# A nanobody against a PIN family toxin from Kosmotogaceae

The most distinctive residue of this site is an aspartate, set on a helix beside a patch of leucines and phenylalanines, so that a binder meets charge and hydrophobic surface side by side. It belongs to our target, a putative PIN family toxin component of a toxin-antitoxin system from Kosmotogaceae.

Target sequence: MRIVLDTNVLVSALINPYGKPAAVLNAILSRFVVPCYDARIIDEYERVLRRPRFQFSNDDIRSLLDFFLREGSFGSPEPVSIKLPDLSDLPFVEVARASGAPIVTGNAKHFPENLARVMSPAMLVDVIHKRY

Starting nanobody: QVQLQESGGGLVQAGGSLRLSCAASGRIENVLAMGWFRQAPGKEREFVAAILLFDGRTYDADSVKGRFAISRDNAKNTVYLQMNSLKPEDTAVYYCAARVNMRDYRDPSNYDYWGQGTQVTVSS

Co-folded model of the target and the binder:
Amino acid sequence: MRIVLDTNVLVSALINPYGKPAAVLNAILSRFVVPCYDARIIDEYERVLRRPRFQFSNDDIRSLLDFFLREGSFGSPEPVSIKLPDLSDLPFVEVARASGAPIVTGNAKHFPENLARVMSPAMLVDVIHKRY
Amino acid sequence: QVQLQESGGGLVQAGGSLRLSCAASGRIENVLAMGWFRQAPGKEREFVAAILLFDGRTYDADSVKGRFAISRDNAKNTVYLQMNSLKPEDTAVYYCAARVNMRDYRDPSNYDYWGQGTQVTVSS
Repeated sequence: MRIVLDTNVLVSALINPYGKPAAVLNAILSRFVVPCYDARIIDEYERVLRRPRFQFSNDDIRSLLDFFLREGSFGSPEPVSIKLPDLSDLPFVEVARASGAPIVTGNAKHFPENLARVMSPAMLVDVIHKRY
Repeated sequence: QVQLQESGGGLVQAGGSLRLSCAASGRIENVLAMGWFRQAPGKEREFVAAILLFDGRTYDADSVKGRFAISRDNAKNTVYLQMNSLKPEDTAVYYCAARVNMRDYRDPSNYDYWGQGTQVTVSS
């Protein structure tokens, strides 16, 4: 199963290892779920995860991003000329449209559903549990 | 919810080798990394080695680099510490630890689960 993972879900997973975001990340790290990305998405993950307030290990961040690059799926996005509530969300929409994968986010308001399918972390966890 | 059980400690002469084992059980799916710490009498608990479970990347303390190697066996949920060229200053209680976060792997306060420890004594 392929997804486009919102940065905030990735951050939430690393802050709270027992929540639904963490269950999504665990499914990725177990290779049950394949993250779709492009260079802009990976750059955003790195920039956000390296923020000093999180106190994440730089070595571990590098290892996690190397895992995404190695085990994930590179998307070749087609540009979308549509106004979004947050321009930083454009890469996620463009990769989701190119890949056909849903965006997994806790903030569905940022992603118009006419542009790409959107799922919450809880919805994805339910889908994973029904398959296994 | 994670239980860790060390084994393999003992008495060994300087220059010798030991292999420590740490079996993990319980809700291990949330564990991102496992590591080894050691504590000599009168000293603070110090980082020895760590391994990331999702990709097998390892980290070693400078004091043991080239002599100790951390590894794992995915089939048995077991992490090992191979200790070679042992010195009297390696004498300590060795603790297995697990963390569920990506904070500094050298800091014992970032590890959520601990074993009881196993004594390693290196005689001169």

All structures and binding effects here are computed, and none has been measured. Numbering runs sequentially along each chain, without an antibody scheme.

That aspartate is target Asp60. The binder approaches it with Leu52 and Tyr59 from CDR2 and Arg99 and Met102 from CDR3, while binder Phe54 lies against the hydrophobic patch and CDR1 reaches toward target Tyr18 and Asn26. Each candidate makes two edits to the binder and is compared with the parent sequence, the best design so far.

## The Asp60 helix and the Tyr18 edge

With Leu52 to Lys and Met102 to Leu, the predicted complex seems much more loosely bound. In the parent, Leu52 rests against target Asp60, and Met102 reaches among target Leu14, Phe56, Ile61 and Leu64. The candidate cannot be placed reliably. Lysine might seem a natural partner for Asp60, but binder Arg99 already pairs with it, and another positive charge may be hard to accommodate.

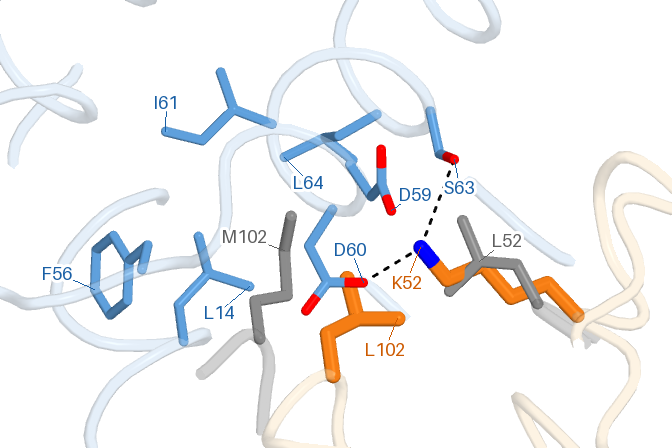
Leu52 to Lys and Met102 to Leu near target Leu14, Phe56, Asp60 and Leu64, with old side chains gray, new ones orange and target residues blue. In every panel, a dashed line is a polar contact in that particular model; the description keeps to bonds found in a majority of the models.

With Asn30 to Leu and Asp55 to Ser installed, the nanobody is expected to prove a far inferior binder. Asn30 lies against target Tyr18 and hydrogen bonds to Asn26, a bond leucine's side chain cannot make. Asp55 only grazes target Ser63 and Arg70. No dependable pose emerges, and either edit could be responsible.

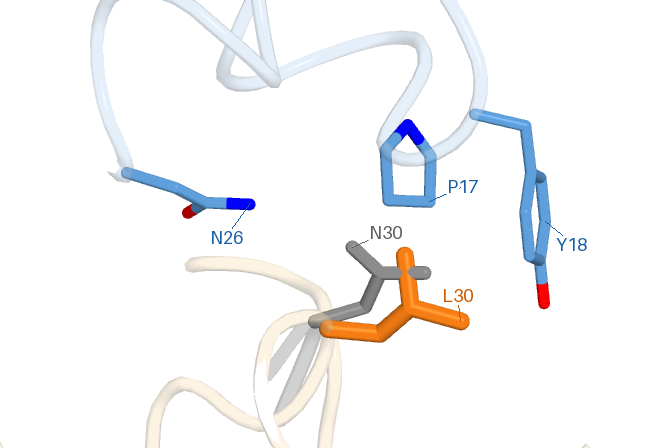
Asn30 to Leu beside target Pro17, Tyr18 and Asn26.

Modeling suggests that, on changing Leu32 to Gly and Asp55 to Ser, the binder loses much of its affinity. Leu32 only brushes target Leu14 and Leu29, so the old contacts hardly explain why the pose becomes uncertain. Glycine may loosen CDR1, or Asp55 may matter more than it appears to.

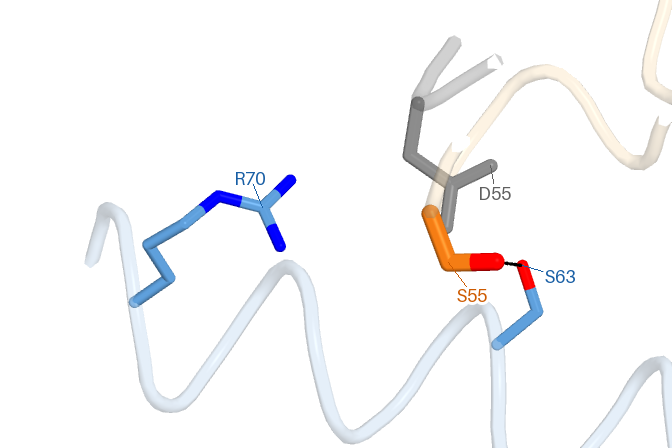
Asp55 to Ser beside target Ser63 and Arg70.

According to the prediction, Tyr105 to Trp and Tyr113 to Arg make the binder far worse at holding the target. Both tyrosines hydrogen bond, Tyr105 to target Asp59 and Tyr113 to target Tyr18. Tryptophan merely skims the surface, and arginine finds no lasting partner. Binder Arg103 gains a bond to target Gln55, but Asn30 slips off Tyr18 and Tyr59 loses its bond to Ser63, suggesting a wider disturbance.

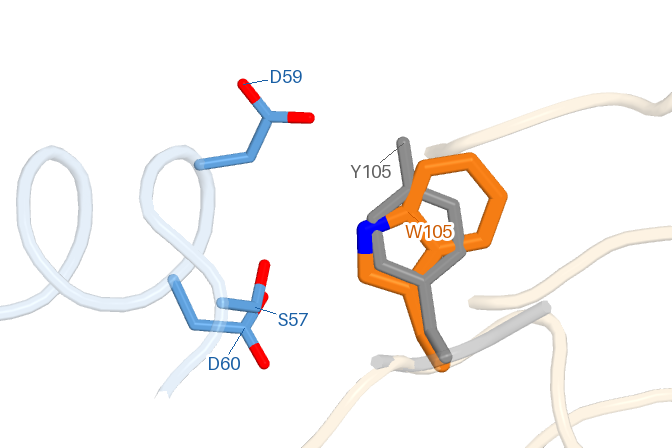
Tyr105 to Trp beside target Ser57, Asp59 and Asp60.

## The CDR3 tip and the CDR2 flank

Carrying Val31 to Leu and Met102 to Leu, the nanobody is probably no different a binder from the parent sequence. Neither side chain at 31 engages the target. Leu102 gives up target Phe56 and Ile61 but keeps Leu14, Asp60, Leu64 and the backbone hydrogen bond to Ser57. A shorter hydrophobe apparently suffices, which casts suspicion on Lys52 in the first candidate.

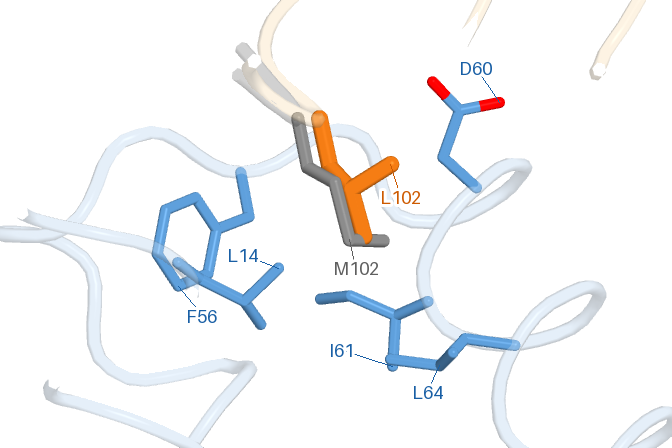
Met102 to Leu among target Leu14, Phe56, Asp60, Ile61 and Leu64.

Carrying Met102 to Leu and Arg103 to Leu, the binder forms a predicted interaction that roughly matches the parent's. Leu102 again holds target Leu14, Asp60 and the Ser57 backbone. Leu103 settles against target Gln55 and Phe56, which arginine only grazed. As in the previous candidate, binder Glu29 gains a backbone hydrogen bond with target Asn26. The changes bring no net benefit, so the starting design remains the parent.

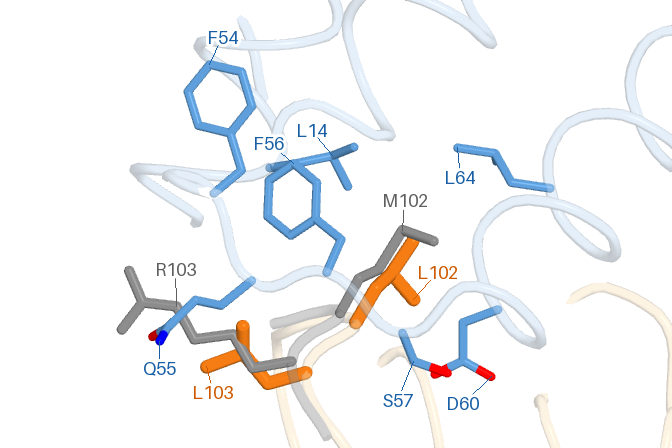
Met102 to Leu and Arg103 to Leu near target Leu14, Gln55, Phe56 and Ser57.

With Arg57 to Tyr and Tyr59 to His, the modeled complex seems far more loosely bound. Arg57 bonds to target Ser63 and forms a salt bridge with Asp66, while Tyr59 bonds to Asp59, Asp60 and Ser63. The candidate adopts a different pose, with Tyr57 against target His129 and His59 against Tyr132. Stripping this polar network, positive charge included, plausibly costs CDR2 its place on the acidic helix.

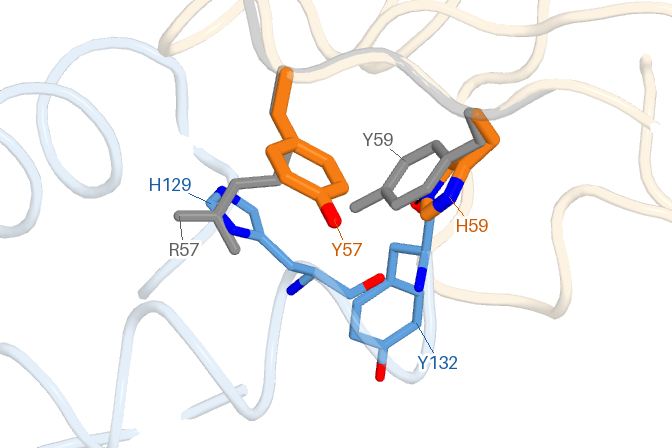
Arg57 to Tyr and Tyr59 to His near target His129 and Tyr132, with the parent superimposed on the candidate's pose.

## CDR1 and the Asn26 helix

With Leu32 to Arg and Met102 to Leu installed, the nanobody is predicted to prove a superior binder. Where Leu32 made only glancing contact, Arg32 lays its long side chain against target Leu29 and hydrogen bonds to Asn26, suiting a spot that is part greasy and part polar. Leu102 keeps its familiar contacts. Since it appeared in two neutral candidates, Arg32 is the likelier contributor, though it is never tested alone. Both edits enter the parent sequence.

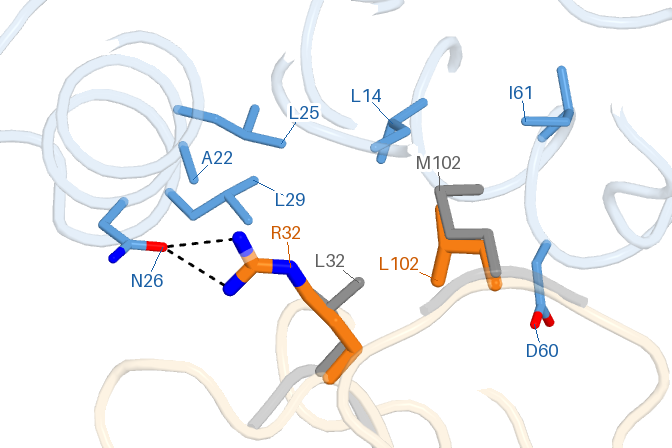
Leu32 to Arg and Met102 to Leu near target Leu14, Asn26, Leu29 and Asp60.

Modeling suggests that, with Arg32 to Pro and Val100 to Leu, the binder suffers a large loss of affinity. Its position becomes uncertain. Proline cannot reproduce arginine's bond to target Asn26 and constrains the loop, while leucine may be too bulky where Val100 meets target Pro17.

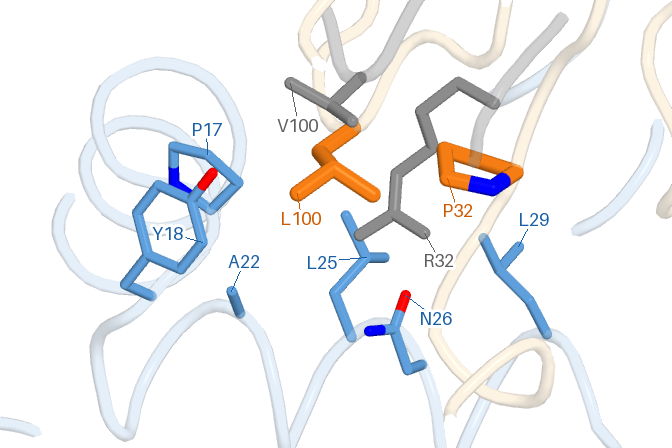
Arg32 to Pro and Val100 to Leu near target Pro17, Tyr18, Asn26 and Leu29.

According to the prediction, Asn30 to Glu and Asp55 to Ile leave the binder much worse at holding the target. Ile55 makes more contact than aspartate did, touching target Ser63, Asp66, Phe67 and Arg70. However, Glu30 loses asparagine's hold on target Tyr18 and Asn26, and binder Tyr59 loses its bond to Asp60. The added packing evidently does not compensate, and may itself be poorly suited to such a charged neighborhood.

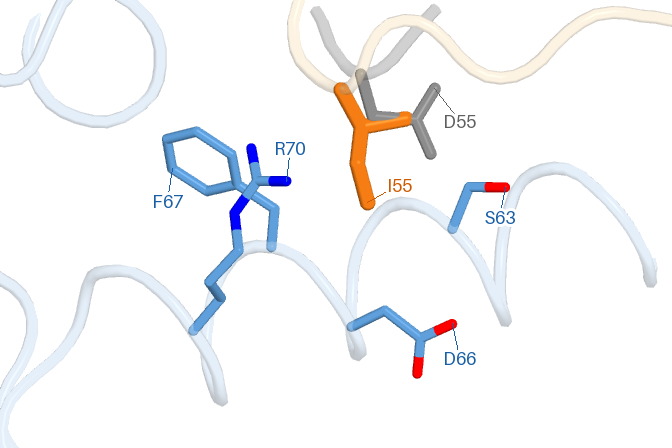
Asp55 to Ile beside target Ser63, Asp66, Phe67 and Arg70.

## The acidic pair and the neighboring loops

Carrying Tyr59 to Thr and Arg103 to Leu, the nanobody is probably a stronger binder than the parent sequence. Thr59 abandons tyrosine's contacts with target Asp59 and Asp60. Binder Arg57 shifts from target Asp66 to lie along Asp59 and form a salt bridge with Asp60, while Leu103 covers target Gln55 and Phe56. Leu103 brought no net gain earlier, so making room for Arg57 is an attractive explanation, though an unproven one. Both edits are carried forward.

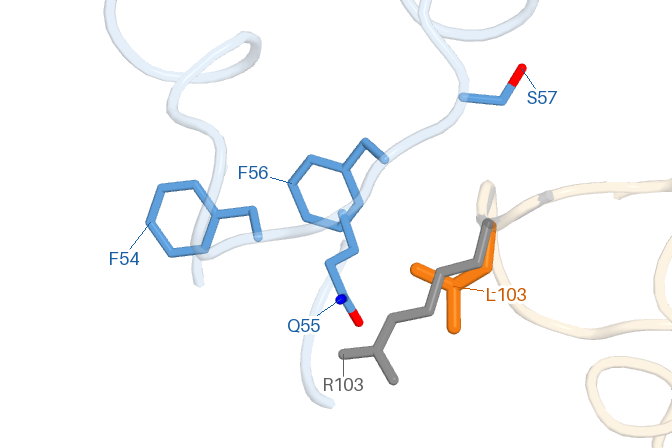
Arg103 to Leu beside target Phe54, Gln55, Phe56 and Ser57.

Carrying Ala33 to Gly and Val100 to Thr, the binder forms a predicted interaction stronger than the parent's. Position 33 has no lasting target contact before or after, and threonine, nearly the shape of valine, rests on target Pro17 just as valine did. The contacts do not explain the gain. This candidate becomes the parent sequence.

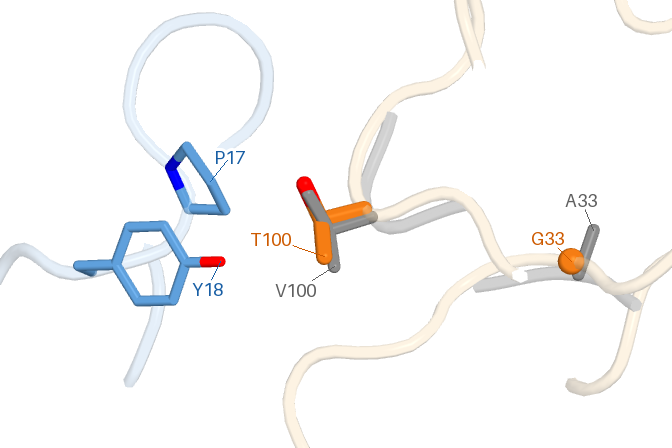
Ala33 to Gly and Val100 to Thr, shown with target Pro17 and Tyr18.

With Asp55 to Gly and Arg57 to Ile, the predicted complex seems much more loosely bound. In the current parent, both residues hydrogen bond to target Ser63, and Arg57 also pairs with Asp60. Neither replacement has a side chain capable of those interactions, which may be why no convincing pose is found.

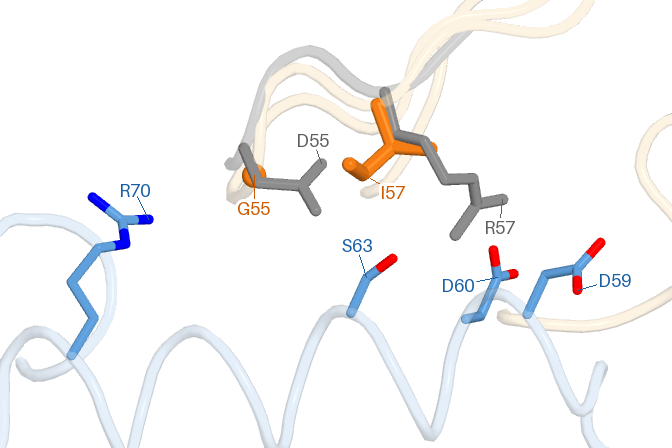
Asp55 to Gly and Arg57 to Ile near target Asp59, Asp60, Ser63 and Arg70.

## The Phe67 patch and the Gln55 loop

With Phe54 to Leu and Leu103 to Val installed, the nanobody is expected to prove a greatly inferior binder. Leu54 touches the same target residues as the ring did, Leu29, Ser63, Leu64 and Phe67, but presumably fills the space less well. Val103 keeps target Gln55 and loses Phe56. Binder Arg32 also comes off Leu29, although Arg57 adds a salt bridge to target Asp59.

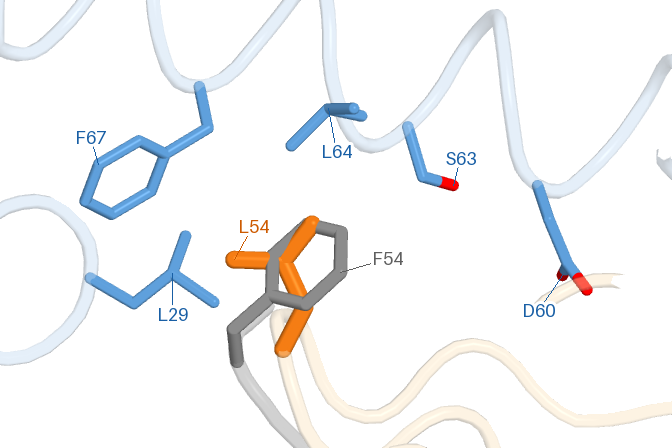
Binder Phe54 to Leu among target Leu29, Ser63, Leu64 and Phe67.

Modeling suggests that, on changing Glu29 to Leu and Leu103 to Met, the binder retains about the same affinity. Position 29 only skims target Asn26 either way. Met103, like valine, keeps target Gln55 without Phe56, so losing that contact alone is unlikely to explain the previous result, which points toward binder Phe54. The parent sequence stands.

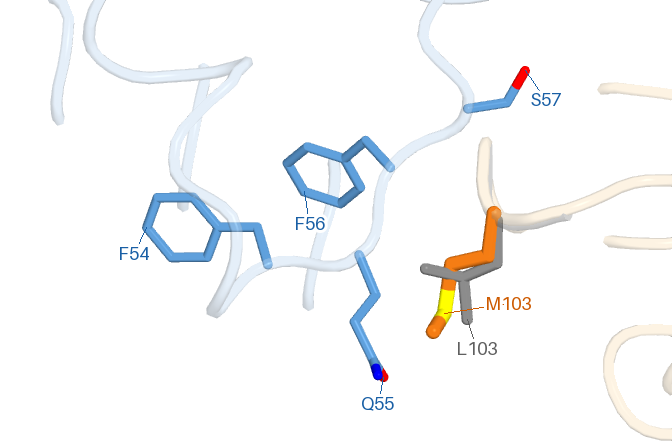
Leu103 to Met beside target Phe54, Gln55, Phe56 and Ser57.

According to the prediction, Glu29 to Asn and Leu52 to Arg make the binder far worse at holding the target. Asn29 remains peripheral. Arg52 spreads over target Asp59, Asp60 and Ser63 without forming a salt bridge. Binder Arg57 leaves Asp59 and picks up Asp66, and Leu102 gains target Phe56, but binder Phe54 loses Phe67 and Arg32 loses Leu29. As with lysine, a long cation at 52 may crowd its neighbors.

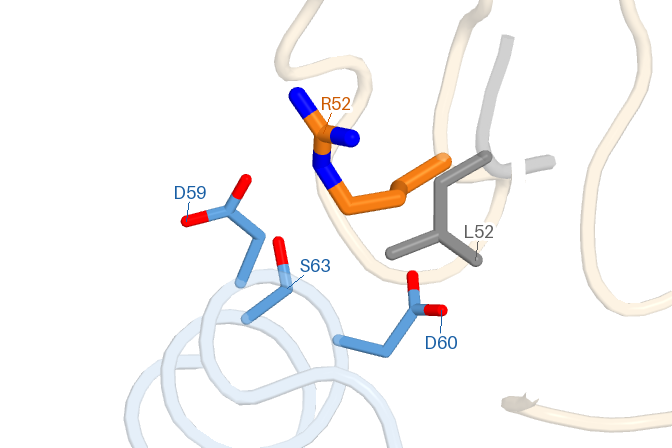
Leu52 to Arg beside target Asp59, Asp60 and Ser63.

Carrying Arg32 to Met and Phe54 to Ala, the nanobody is probably a much weaker binder than the parent sequence. Methionine lacks the group that bonds to target Asn26, and alanine is too small to span the patch from target Leu29 to Phe67. The model cannot settle on a pose, and the two losses cannot be separated.

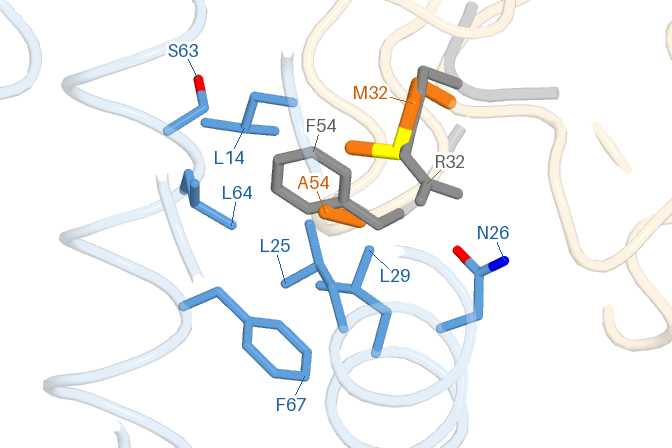
Binder Arg32 to Met and Phe54 to Ala near target Asn26, Leu29, Leu64 and Phe67.

Carrying Arg99 to Ser and Leu103 to Gln, the binder forms a predicted interaction far weaker than the parent's. Serine cannot replace the salt bridge to target Asp60, and glutamine is more polar than the leucine covering target Gln55 and Phe56. No reliable pose results. Position 103 has accepted arginine, leucine and methionine, so Arg99 seems the likelier loss.

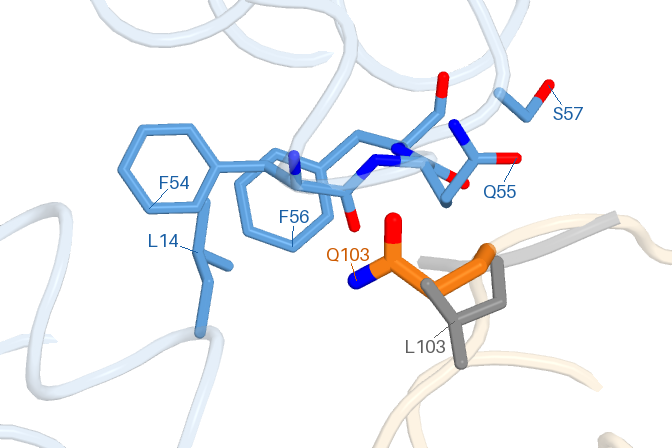
Leu103 to Gln near target Gln55, Phe56 and Ser57, with the candidate superimposed on the parent's pose.

## The whole interface

The best design carries Leu32 to Arg, Ala33 to Gly, Tyr59 to Thr, Val100 to Thr, Met102 to Leu and Arg103 to Leu. It is predicted to bind far better than the start, with a confidently modeled interface.

Final nanobody: QVQLQESGGGLVQAGGSLRLSCAASGRIENVRGMGWFRQAPGKEREFVAAILLFDGRTTDADSVKGRFAISRDNAKNTVYLQMNSLKPEDTAVYYCAARTNLLDYRDPSNYDYWGQGTQVTVSS

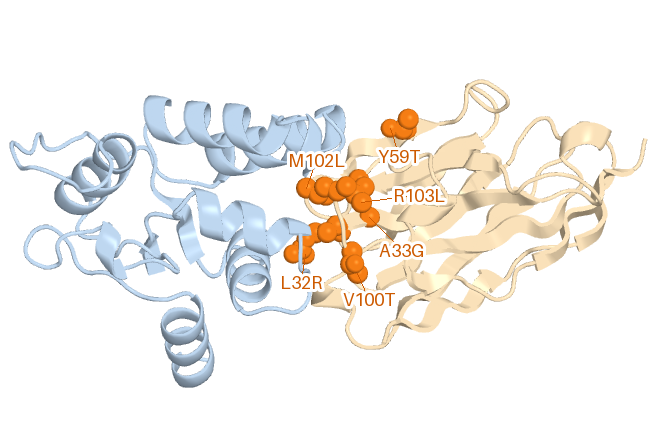
The final complex, with the target pale blue, the binder pale orange and side chains that differ from the start as orange spheres.

The predictions favor a binder that meets target Asp60 with arginines at 57 and 99 and keeps a compact hydrophobe at 52. They favor phenylalanine at binder 54 for the Leu29, Leu64 and Phe67 patch, and leucine or methionine at 102 against target Leu14, with its backbone bonded to Ser57. Leucine or methionine at 103 suits the Gln55 loop, and a small branched residue at 100 suits target Pro17.

Around the rim, the favored side chains form hydrogen bonds: binder Asn30 and Arg32 to target Asn26, Asp55 to Ser63, Tyr105 to Asp59, and Tyr113 to Tyr18. Binder positions 29 and 31 appear to contribute little. Because edits always come in pairs, these assignments remain inferences, but the predictions argue against a long cation at 52, a smaller side chain at 54, and trading those polar partners for extra hydrophobic contact.